# Nanobody design review: transcriptional regulatory protein SrrA

The target is transcriptional regulatory protein SrrA from Nocardioides, possibly a single domain of it: MPTVLIVDDDDDVRMVTSLSLSRVGGWDVLEASRGREAIDLARAAQPDAILLDLMMPEMDGITAFGLLQEDAATRHIPVILLTAKSRVGATQPWDGLAVAGVLAKPFSPMQLPGDVAALLGWETT

The starting nanobody, numbered sequentially along its chain: EVQLVESGGGLVQTGDSLRLSCAASGSTFGIRSMAWFRQAPGKQRELVARVRRDGNIGYADFAKVRFTISRDTAKQTVYLQMSSLRPEDTAVYYCAVIKDVRLYWGQGTQVTVSS

All structures and binding changes here are computed, and none has been confirmed by measurement.

## The CDR loops on the target's strand and helix

The first mutant is R102→K, and its predicted binding is worse than that of the parent, the starting design. In CDR3, R102 forms a salt bridge with target E37, hydrogen-bonds to target S33 and the E31 backbone, and rests against E31. Lysine keeps none of this, only the unfavorable closeness to the target's positive R14. Charge alone seems insufficient without arginine's broad, hydrogen-bonding guanidinium group.

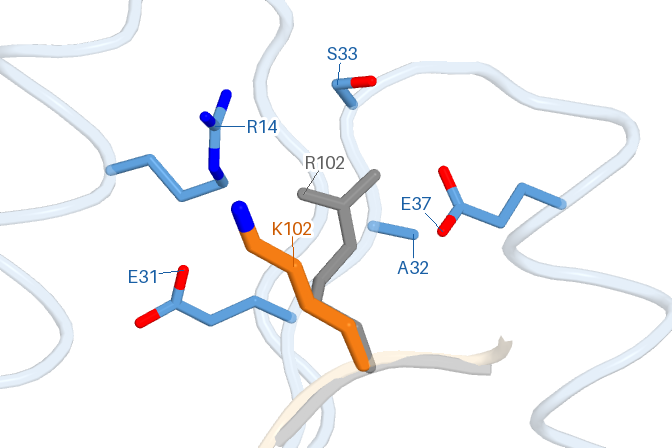
R102→K near target R14, E31, S33 and E37, with the old side chain gray, the new one orange and target residues blue. In every panel, a dashed line is a polar contact in that particular model; only those that persist from model to model count as bonds in the text.

For L103→N, the computed result is a large loss relative to the parent. CDR3 residue L103 lies against D40 and L41 on the target helix, whereas the mutant has no reliably modelled complex. A shorter, polar amide is probably a poor substitute for leucine on this surface.

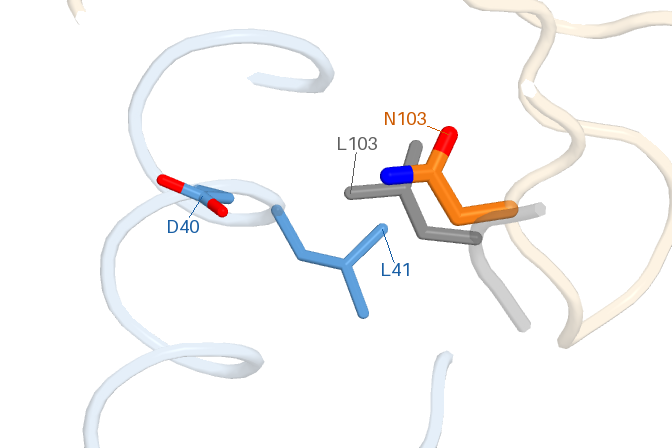
L103→N beside target D40 and L41.

With R50→Y/R52→H, binding is likely to be far worse. These CDR2 arginines hydrogen-bond to the target backbone, R50 at A44 and R52 at A45, and R50 also presses against A44. With both replaced, the nanobody cannot be placed with confidence. Rigid rings may fit poorly where the helix ends, but the effects of the two mutations cannot be separated.

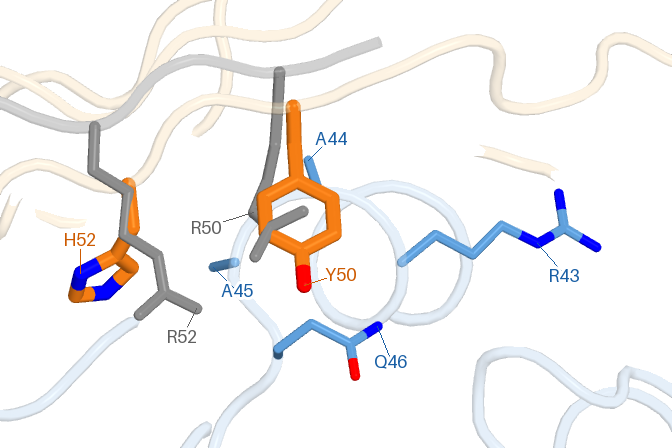
R50→Y/R52→H with target R43, A44, A45 and Q46.

If R32→H/I98→Q is introduced, the prediction is severe impairment. In the parent, R32 of CDR1 makes a salt bridge with target D28, while I98 of CDR3 covers target L41, A44 and A45. No dependable binding mode emerges for the mutant. Histidine is mostly neutral and glutamine brings polarity to a nonpolar patch, so either could be responsible.

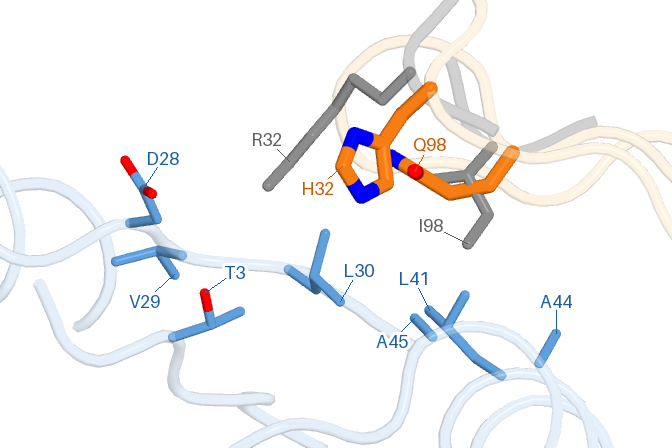
R32→H/I98→Q with target residues including D28, L41, A44 and A45.

## CDR3 from position 98 to 103

L103→W carries a heavy predicted cost in binding. The parent's leucine fits against target D40 and L41, but with tryptophan the position of the whole nanobody becomes uncertain. Since the small, polar asparagine and the large, aromatic tryptophan both fare badly, the site appears to select for size and shape as well as hydrophobicity.

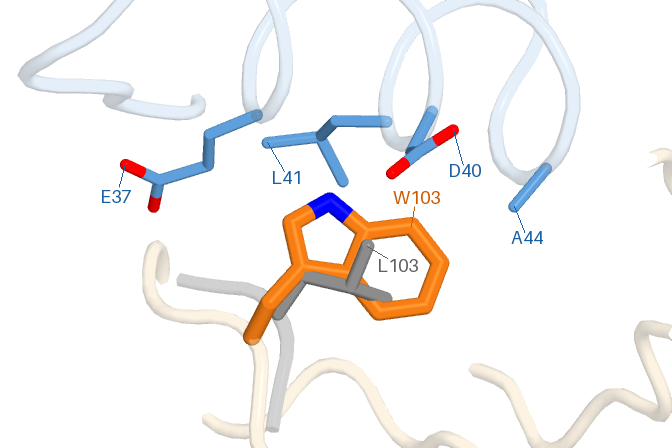
L103→W, laid onto the parent's pose, with target E37, D40, L41 and A44.

When it comes to R102→M, modelled binding gets worse. Methionine only grazes target E31, and the arginine's links to target E37, S33 and the E31 backbone disappear. The like-charge encounter with target R14 goes too, but that relief apparently does not repay the lost polar bonds.

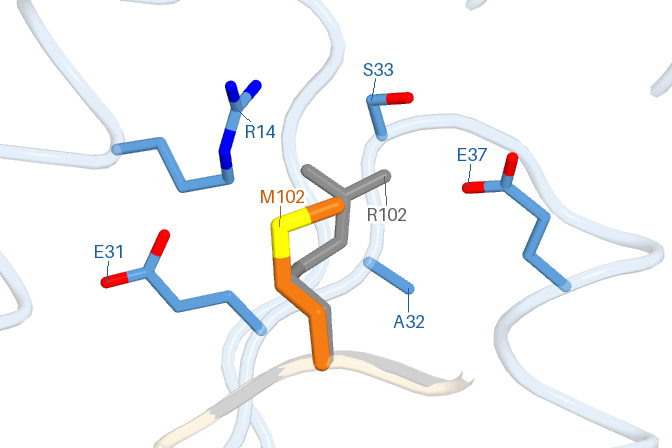
R102→M with target R14, E31, S33 and E37.

The I98→M/V101→P mutant is expected to bind much more weakly than the parent. While I98 sits on the target helix, V101 lies along target strand residues V29, L30 and E31 and shares a backbone-to-backbone hydrogen bond with E31. The mutant yields no trustworthy complex. Proline lacks an amide hydrogen and restricts the backbone, which could spoil strand pairing, though the methionine may also contribute.

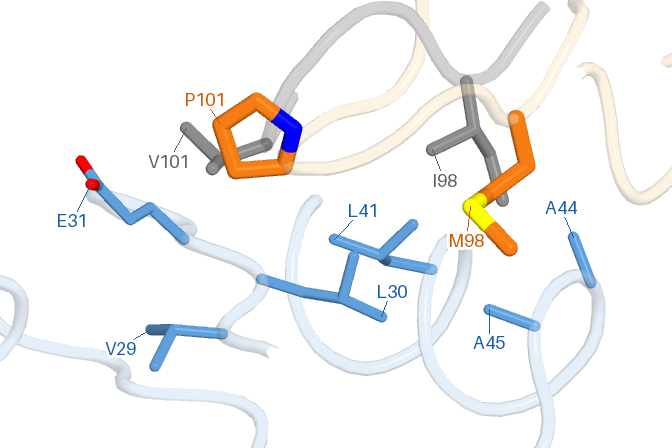
I98→M/V101→P with target V29, L30, E31, L41, A44 and A45.

For I98→K/L103→V, the calculation gives a large loss. Both original side chains touch target L41, with I98 extending to A44 and A45 and L103 to D40. The mutant's placement is unresolved. A charge on the nonpolar patch and a shorter reach at 103 are both plausible causes, and neither is tested alone.

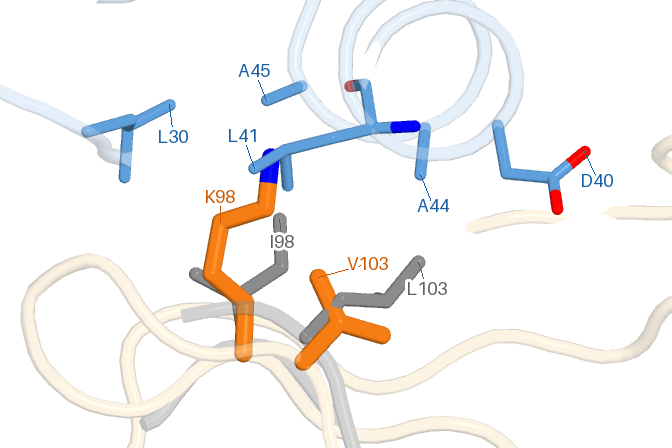
I98→K/L103→V, laid onto the parent's pose, with target L30, D40, L41, A44 and A45.

Binding of V101→M is likely worse than the parent's. Methionine retains valine's contacts with target V29, L30 and E31, including the backbone hydrogen bond, so the contacts do not explain the decline. One possibility is that a compact, beta-branched residue holds the extended backbone better than a long, flexible one.

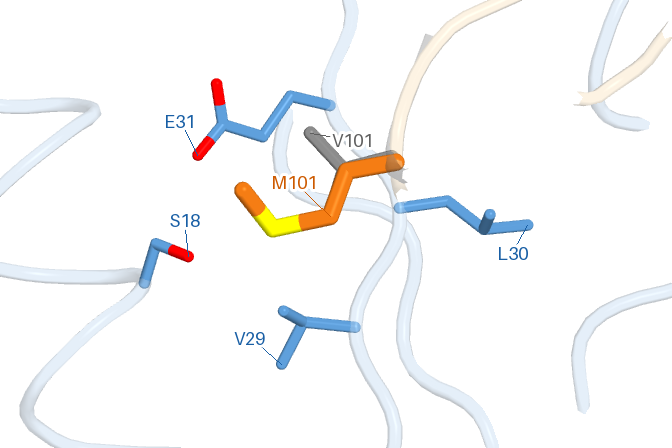
V101→M with target S18, V29, L30 and E31.

If V101→L is introduced, predicted binding falls sharply. Valine's fit along target V29 to E31 gives way to a complex too uncertain to interpret. Leucine, like methionine, is larger than valine and unbranched at the beta carbon, which suggests that extra hydrophobic bulk is unwelcome beside this strand.

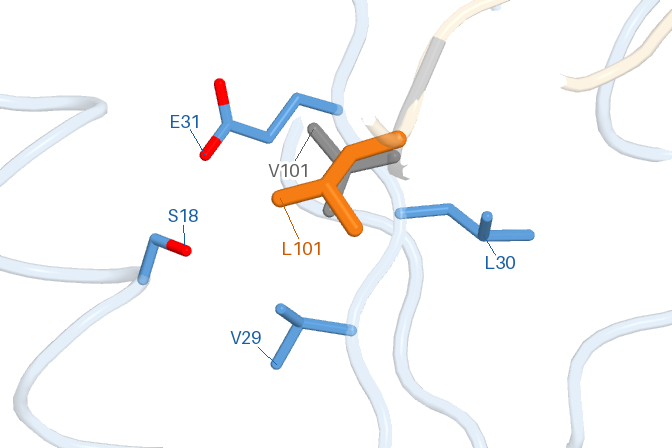
V101→L with target S18, V29, L30 and E31.

## Arginines facing the target's backbone and glutamates

R52→Y/R102→E has a strongly negative predicted effect on binding. It removes both the arginine that bonds to the target's A45 backbone and the one that engages target E31, S33 and E37, and no credible binding mode remains. Glutamate would face acidic neighbors, although this mutant by itself cannot apportion the loss.

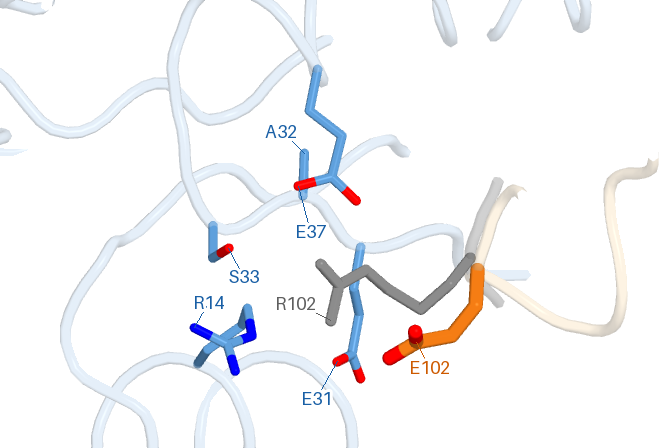
The R102→E mutation, laid onto the parent's pose, with target R14, E31, S33 and E37.

With R102→N, binding is again computed to get worse. Asparagine preserves the hydrogen bond to the target's E31 backbone, but loses the packing against E31 and the bonds to target S33 and E37. A short, neutral donor seems able to do only part of arginine's job.

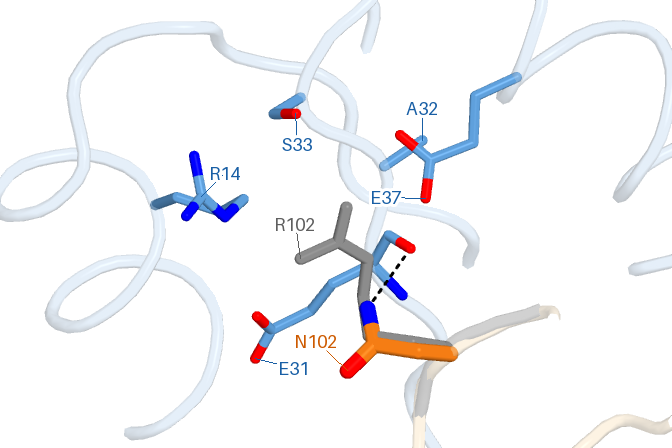
R102→N with target R14, E31, S33 and E37.

For R102→E alone, the modelled result is a large loss relative to the parent. The arginine's network is gone and the nanobody has no well-defined position. Repulsion from target E31 and E37 probably outweighs any attraction to target R14. This mutation is enough to account for the R52→Y/R102→E result, leaving the tyrosine's effect unknown.

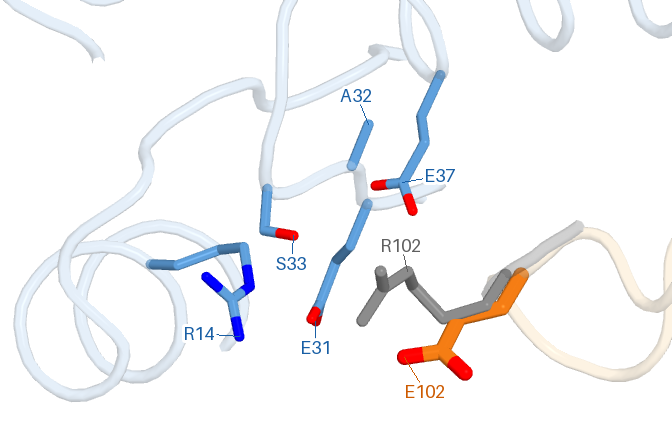
R102→E with target R14, E31, S33 and E37.

## Around the end of the target helix

R52→L is predicted to bind better than the parent. Leucine exchanges the arginine's hydrogen bond to the target's A45 backbone for packing against that residue. Nearby, binder R50 gains contact with target Q46 and loses its hydrogen bond to the target's A44 backbone, while framework R45 loses its backbone hydrogen bond with target R43. Nonpolar contact at A45 seems to be worth more than the bonds given up. This mutant becomes the parent.

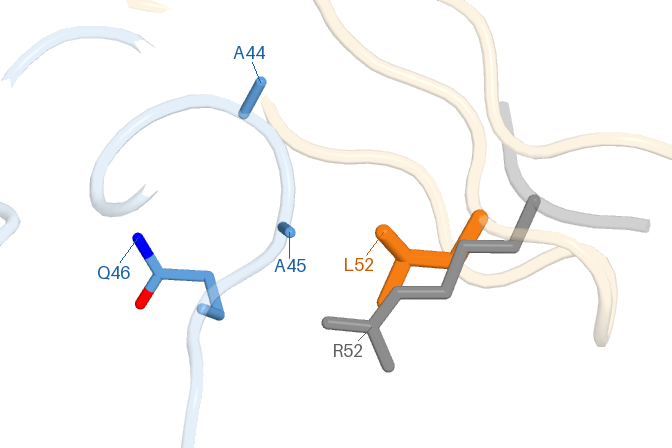
R52→L with target A44, A45 and Q46.

If I98→V is added, the prediction is improvement. In the current parent, isoleucine touches target L41 and A45, whereas valine touches A44 as well. Removing a carbon while keeping a nonpolar, branched side chain may let CDR3 settle closer to the helix. The new parent carries R52→L/I98→V.

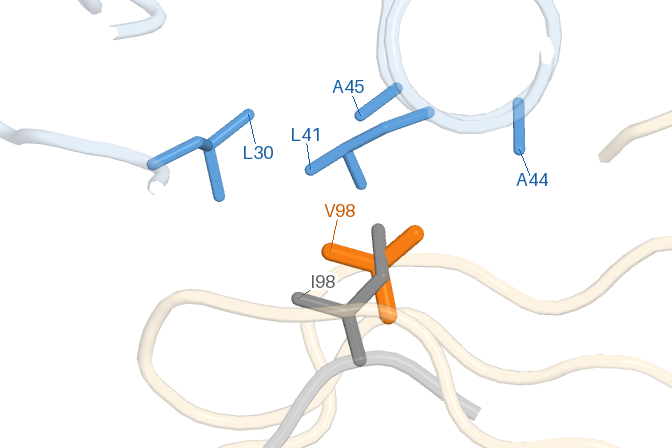
I98→V with target L30, L41, A44 and A45.

When it comes to S33→D/V101→T, computed binding gets better. In CDR1, the binder's S33 hydrogen-bonds to the target's A44 backbone, and the aspartate instead rests against target A45. Threonine keeps valine's contacts with target V29, L30 and E31 and the backbone bond to E31, consistent with a preference for small, beta-branched residues. The contacts offer no clear reason for the gain, and neither mutation can be credited separately. Both pass into the parent.

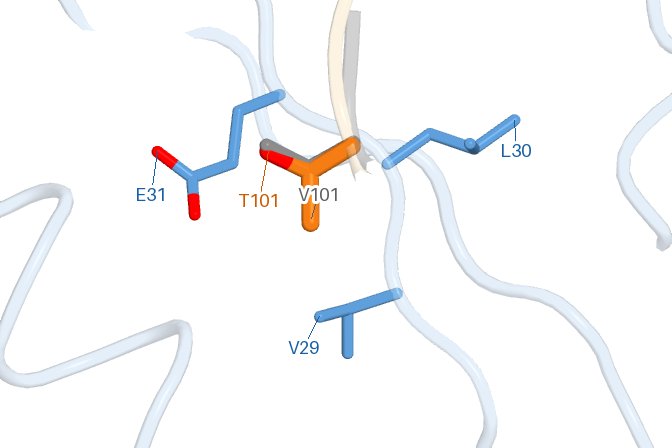
The V101→T mutation with target V29, L30 and E31.

Binding of the R50→L mutant is expected to be far worse than the parent's. By now R50 lies against target A44 and Q46 without its earlier hydrogen bond, yet leucine leaves the complex poorly determined. Arginine's reach, or its charge beside the binder's D33, may matter, but the contacts do not settle this. The parent keeps R50.

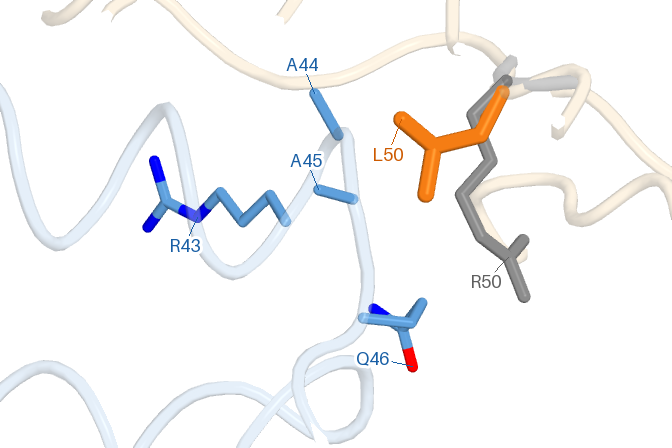
R50→L, laid onto the parent's pose, with target R43, A44, A45 and Q46.

## The whole interface

The best design carries S33→D/R52→L/I98→V/V101→T, with a confidently modelled interface and predicted binding far better than at the start: EVQLVESGGGLVQTGDSLRLSCAASGSTFGIRDMAWFRQAPGKQRELVARVLRDGNIGYADFAKVRFTISRDTAKQTVYLQMSSLRPEDTAVYYCAVVKDTRLYWGQGTQVTVSS

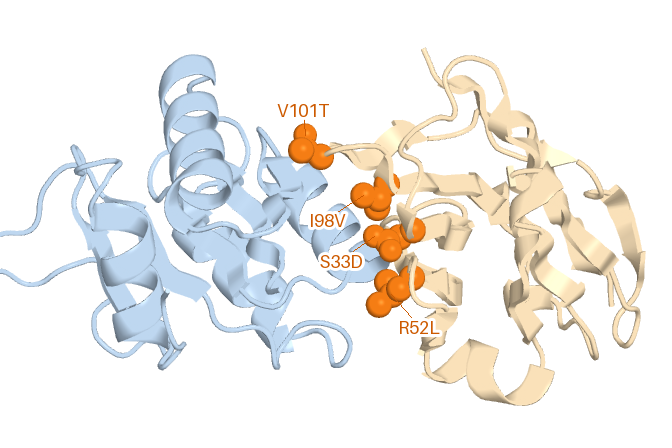
The final complex, with the target pale blue, the binder pale orange and the side chains that differ from the start as orange spheres.

The predictions favor closely fitted nonpolar side chains on the target helix. Binder L103 covers target D40 and L41, and tolerates neither asparagine nor tryptophan. Valine is preferred to isoleucine at 98, although in the final model it touches only target L41. Leucine is preferred to arginine at 52, where it meets target A45 and Q46, with binder D33 also against A45. Framework F37, L47 and W105 complete the packing across target D40, R43 and A44.

Along the target strand from V29 to E31, the models favor a small, beta-branched residue at binder position 101, valine or threonine, with its backbone paired to E31. Methionine and leucine are best avoided there, and proline is suspect, though tested only in combination.

The target's acidic residues call for arginines. Binder R102 pairs with target E37 and bonds to the E31 backbone, and is favored over lysine, methionine, asparagine and especially glutamate despite the nearby target R14. Binder R32 and R53 form salt bridges with target D28, and framework R45 with target D40, though none is tested singly. The predictions also favor keeping binder R50 against target A44 and Q46, since the switch to leucine that helps at 52 is strongly disfavored at 50.